# Minibinder mutations against the ATP synthase epsilon chain

The target is the ATP synthase epsilon chain from Actinomycetes.

Target sequence: MPIRVAIVSPEQEVWSGDADMVVARTTDGDLGVLPGHVPLLGLLAPGGTVRVKTGGREISASVDGGFISVTHQGVSILAETAKLT

Starting binder: QLEKFLKEFDGESPEEAKKVVYEEFDLPFKRNPEFHVVATDFFRKLLAKSDSEKAKIIVRAILEAIADLQ

The two are predicted to dock like this:
């Protein structure tokens, strides 16, 4: 069962879709999220990359200043700046 | 836009935003006191960037709830 993912900044929704895995760099280290991951709220590392594995491909985003929120509803990446790379 | 951003984080009302903070932030703040400082700074910056009165009300509610957890 896939993960519902959204990557947003104050100006726009950068990317959203279903994913098999999300990898994010947090201030506590790298976080890999698979379907069924326990709820978690983490701080994104400065200059980190979020990678989203979806449909046999991978998208990546450069993020700065924000949070990753993992719930049973999905994963939200909330950042001051975010852009697809 | 900022309203879409807030919808992804905390729903569409100041009351829902406060509930999210109380329910989701309490444990992270206890486990990592620096998280409180960074979260406060993040939402203060977001408030400064906002041109929407609705968004400002929601962000102020978030900041109030964060302060309550100190």
């Amino acid at each position: 069962m896939p993960i519902r993912v959204a990557i947003v900044s104050p100006e726009q929704e950068v990317w959203s879709g279903d994913a098999d895995m999300v990898v994010a760099r947090t201030t506590d280290g790298d976080l890999g999220v698979l379907p069924g991951h326990v709820p978690l709220l983490g701080l994104l590392a400065p200059g980190g990359t979020v990678r989203v594995k979806t449909g046999g491909r991978e998208i990546s985003a450069s993020v700065d200043g924000g949070f990753i929120s993992v719930t049973h509803q999905g994963v939200s990446i909330l950042a001051e700046t975010a852009k697809l790379t | 836009q900022l309203e879409k951003f807030l919808k992804e984080f905390d729903g569409e009302s100041p009351e829902e935003a406060k509930k999210v903070v109380y329910e989701e932030f309490d444990l992270p703040f206890k486990r990592n006191p620096e998280f409180h400082v960074v979260a406060t700074d993040f939402f203060r910056k977001l408030l400064a960037k906002s041109d929407s009165e609705k968004a400002k009300i929601i962000v102020r509610a978030i900041l109030e709830a964060i302060a309550d957890l100190q």

Every structure and binding outcome here comes from prediction, not measurement.

## Design 1: F25D

Binder F25 sits in helix 2, with unknown contacts because the starting binder cannot be placed reliably on the target. In this binder, F25D reduces predicted binding. The variant's placement is also uncertain, though trading an aromatic ring for a charge may cost hydrophobic packing. The start remains the current lead.

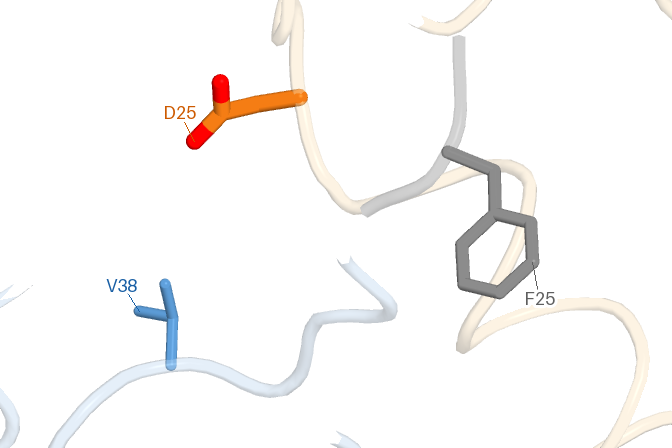
F25D near target V38, with the old binder overlaid on the new pose, the old side chain gray, the new one orange and target residues blue. Here and below, any dashes link polar atoms that lie close in one sampled model; some don't hold up in repeat predictions, and the text doesn't count them.

## Design 2: E8R+K45Y

Binder E8 in helix 1 and K45 in helix 3 have no known partners. Predicted affinity following E8R+K45Y turns out lower. No dependable pose explains the loss, and neither mutation is kept.

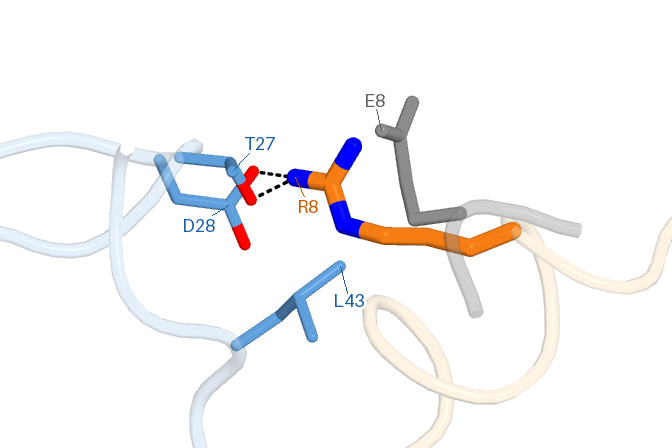
E8R with target T27, D28 and L43, the old binder overlaid on the new pose.

## Design 3: F5L+F42K

The change is F5L+F42K, removing rings of unknown role from binder helices 1 and 3. The modelled hold on the target is looser. Contacts remain unresolved, but lost hydrophobic surface at either site could be responsible.

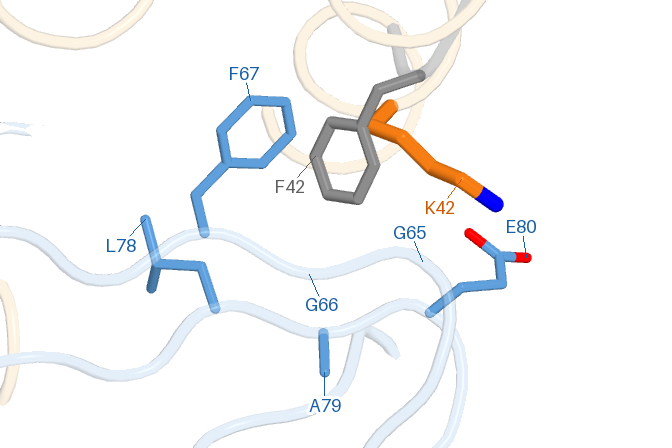
F42K with target G65, G66, F67, L78, A79 and E80.

## Design 4: E24W+F42Q

This variant replaces binder E24 in helix 2 along with F42, neither with assignable contacts. The result is a predicted loss relative to the current lead. The pose stays uncertain, and the two effects cannot be separated.

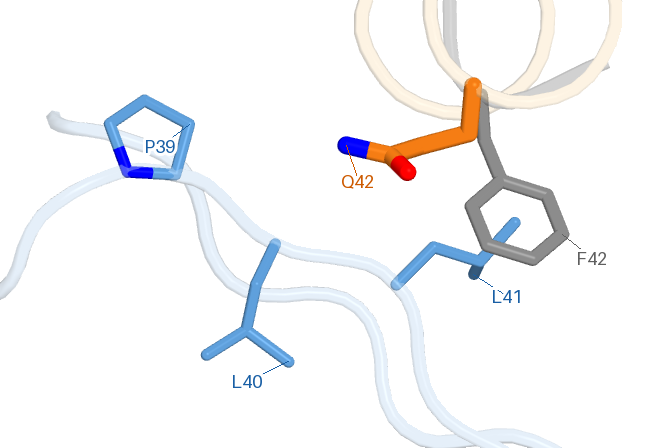
F42Q with target P39, L40 and L41, the old binder overlaid on the new pose.

## Design 5: Q1P

Q1 is the binder's N-terminal loop residue, its partners undetermined. The predicted effect of Q1P on binding is roughly neutral, and it is not kept. P1 makes no consistent target contact, which may explain the indifference.

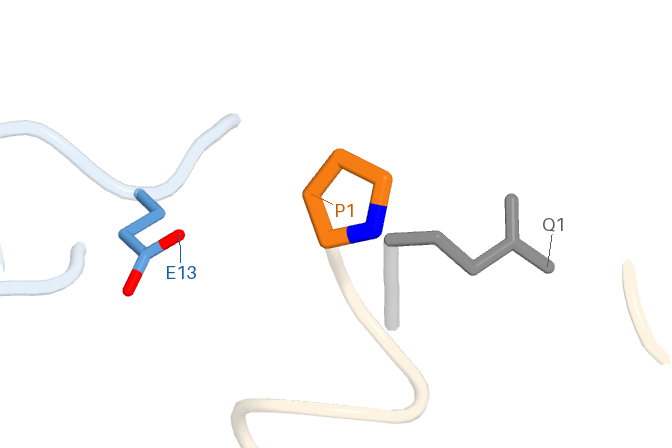
Q1P with target E13, the old binder overlaid on the new pose.

## Design 6: L2Y

Binder L2 begins helix 1 and has no established contacts. In this binder, L2Y leaves predicted binding about the same, so leucine stays. Y2 rests against target P10, apparently adding little.

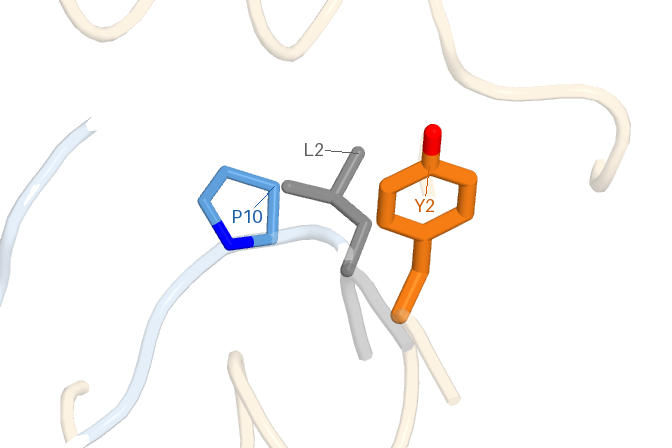
L2Y beside target P10.

## Design 7: F42M

Binder F42, still without known partners, now changes alone. Computed affinity following F42M turns out lower. No reliable pose emerges, but since methionine is also hydrophobic, the ring's size or shape probably matters.

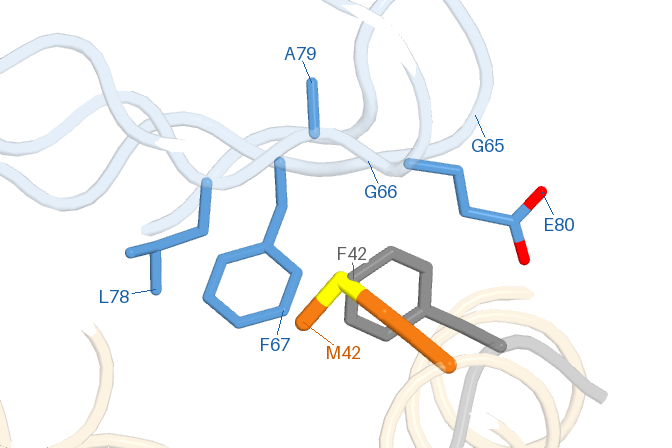
F42M with target G65, G66, F67, L78, A79 and E80.

## Design 8: E8V

The change is E8V, removing a charge with undetermined contacts from binder helix 1. The predicted hold is neither appreciably tighter nor looser. The pose is too uncertain to say why, and the start remains the current lead.

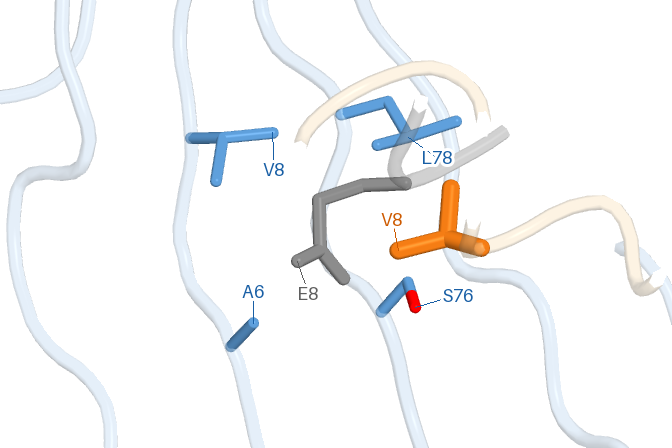
E8V with target A6, V8, S76 and L78.

## Design 9: F35L

This variant puts leucine in place of binder F35, a helix 3 residue with unresolved contacts. The result is a large predicted gain, making it the current lead.

The binder now has a defined pose, with L35 against target strand residues L41, G42, L43 and F67. The smaller leucine probably fits a hydrophobic patch that accommodates a rigid ring poorly.

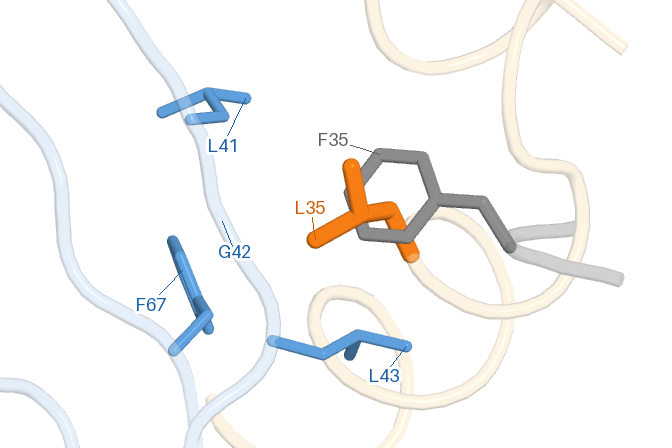
F35L with target L41, G42, L43 and F67.

## Design 10: V38I+F42M

In binder helix 3, V38 touches target L43 and G66, while F42 meets target S9, P10, L78 and A79. The predicted effect of V38I+F42M on binding is strongly negative. The defined pose disappears. Losing the ring probably contributes, as F42M alone suggests, and isoleucine may add crowding.

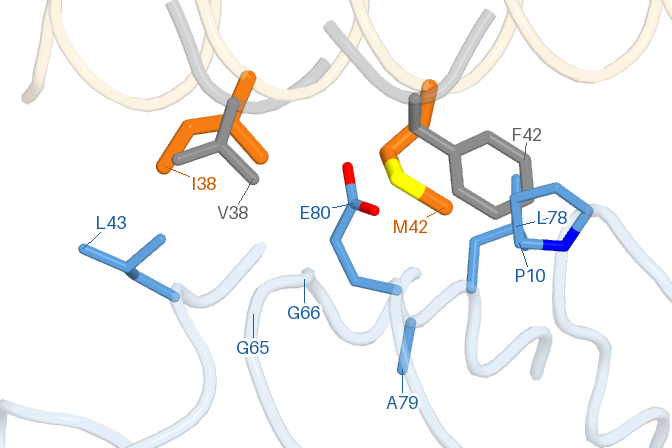
V38I+F42M with target P10, L43, G65, G66, L78, A79 and E80.

## Design 11: V38L+F42V

The same binder residues change again, V38 beside target L43 and G66, and F42 between target P10 and L78. In this binder, V38L+F42V sharply reduces predicted binding. Placement again becomes unreliable. Valine may be too short to replace the ring, though leucine's share of the loss is unknown.

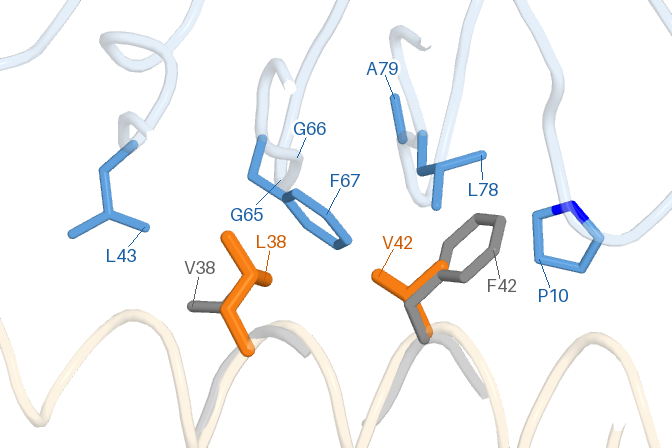
V38L+F42V with target P10, L43, G65, G66, F67, L78 and A79.

## Design 12: N32D

Binder loop residue N32 only grazes target L43. Predicted affinity following N32D turns out much lower.

D32 grazes L43 too, so local contacts do not explain the drop. Elsewhere, binder L2, F5 and F25 lose target V8, A6 and F67 respectively, while binder F42 gains F67. The new charge may disturb the loop and shift the helices.

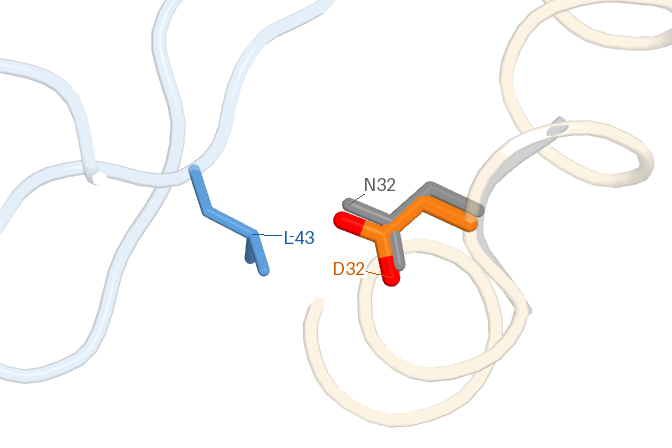
N32D beside target L43.

## Design 13: L2H

The change is L2H, where the binder's leucine lies against target V8 and Q12. The modelled hold is about as tight as before, and the F35L design remains the current lead.

H2 hydrogen-bonds to the backbone of target S9 and Q12 and touches E11 and Q12, while binder F43 loses target L78. The polar gains may merely offset lost hydrophobic packing.

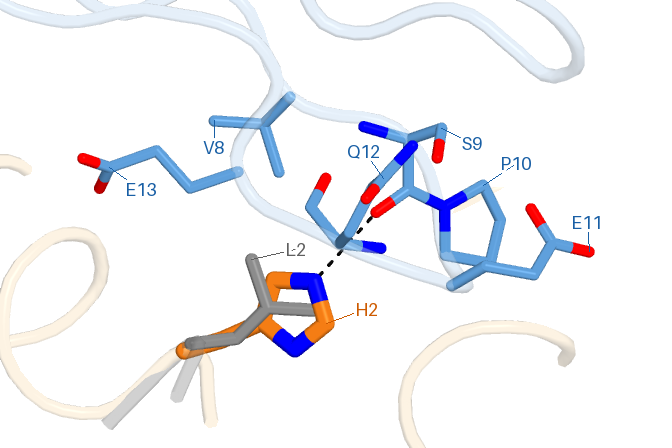
L2H with target V8, S9, P10, E11, Q12 and E13.

## Design 14: E24V

This variant replaces binder E24, which brushes target P39 and L41 from helix 2. The result is a large predicted loss relative to the current lead.

V24 settles against target P39 and L40. Target F67 trades binder F25 for F42 and F43, target L78 trades binder F43 for F9, and binder L2 loses target V8. The new hydrophobic contact may pull the binder into a poorer position.

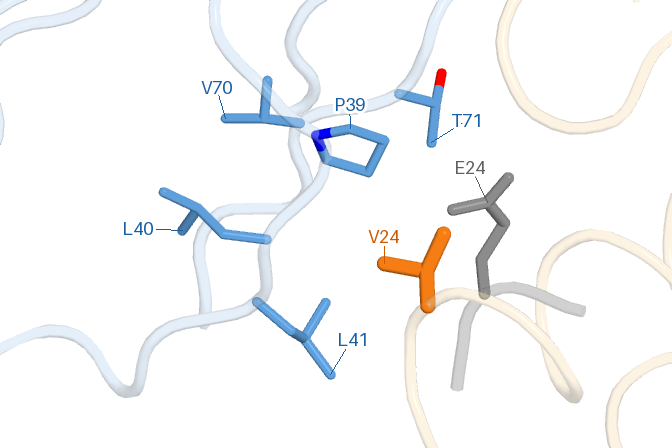
E24V with target P39, L40, L41, V70 and T71.

## Design 15: D41R+L46M

In binder helix 3, D41 sits near the similarly negative target E80, and L46 touches target P10. The predicted effect of D41R+L46M on binding is positive, so both join F35L in the current lead.

R41 lies against target E80 and forms a salt bridge with it, M46 keeps the P10 contact, and binder L2 exchanges target V8 for E11. Turning repulsion into attraction is a plausible cause, but neither mutation is tested alone.

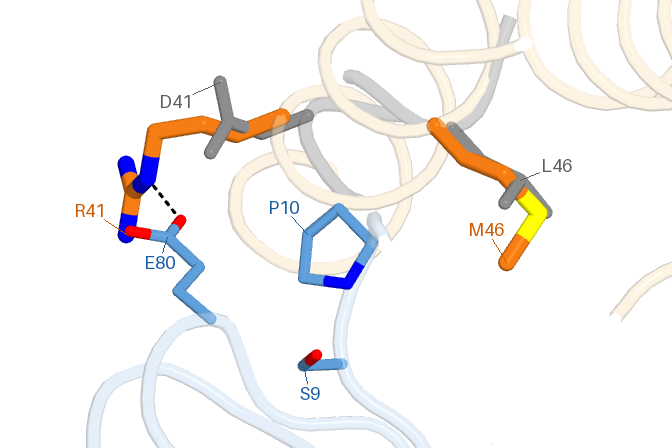
D41R+L46M with target S9, P10 and E80.

## Design 16: Q1S+E24N

In the current lead, Q1 touches target E13, and binder E24 has no persistent target contact. In this binder, Q1S+E24N boosts predicted binding, and both are kept.

S1 makes a backbone hydrogen bond to target E13, and N24 meets target T71. Binder L2 regains target V8, binder E8 and F9 reach target R4, and F9 leaves target S76. Helix 1 may sit better, though the credit cannot be divided between the mutations.

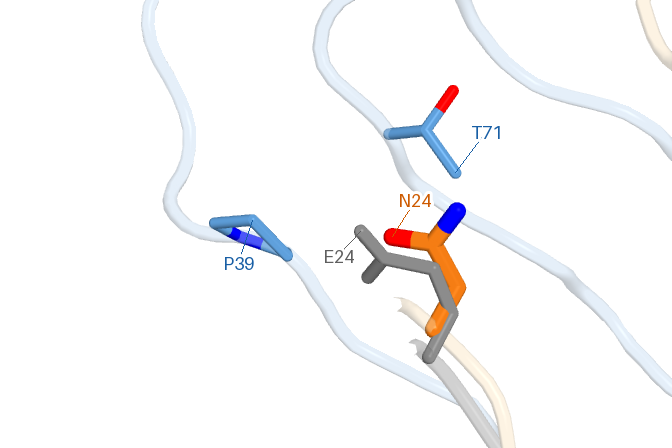
E24N with target P39 and T71.

## The final design

The best predicted binder overall is Q1S+E24N+F35L+D41R+L46M, which ranks far above the start and has a confidently modelled interface.

Final sequence: SLEKFLKEFDGESPEEAKKVVYENFDLPFKRNPELHVVATRFFRKMLAKSDSEKAKIIVRAILEAIADLQ

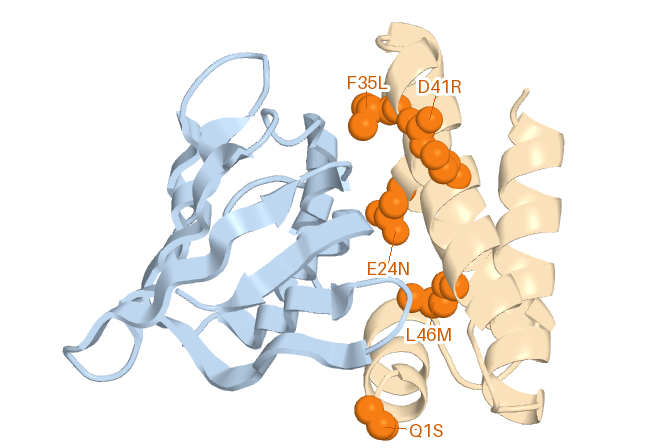
The whole final complex, with the target pale blue, the binder pale orange and side chains that differ from the start as orange spheres.

## What this target wants from a binder

The predictions favor closely fitted hydrophobic side chains across the target's strands. The clearest preference is leucine over phenylalanine at binder position 35, against target L41, G42 and L43. Binder V38 extends this patch to target G66, and binder F42 bridges target P10 and L78. Binder F5, F9, F25 and F43 supply further aromatic packing.

Around that core, the predictions favor complementary charges: binder R41 and K45 pair with target E80, binder K49 with target E11, and binder E8 with target R4. Small polar residues at binder positions 1 and 24 are favored as a pair, while position 2 appears tolerant.

The predictions argue against valine at binder position 24, aspartate at 25 or 32, and probably any acid facing target E80. They also favor keeping binder F42, since every design that replaces it ranks lower.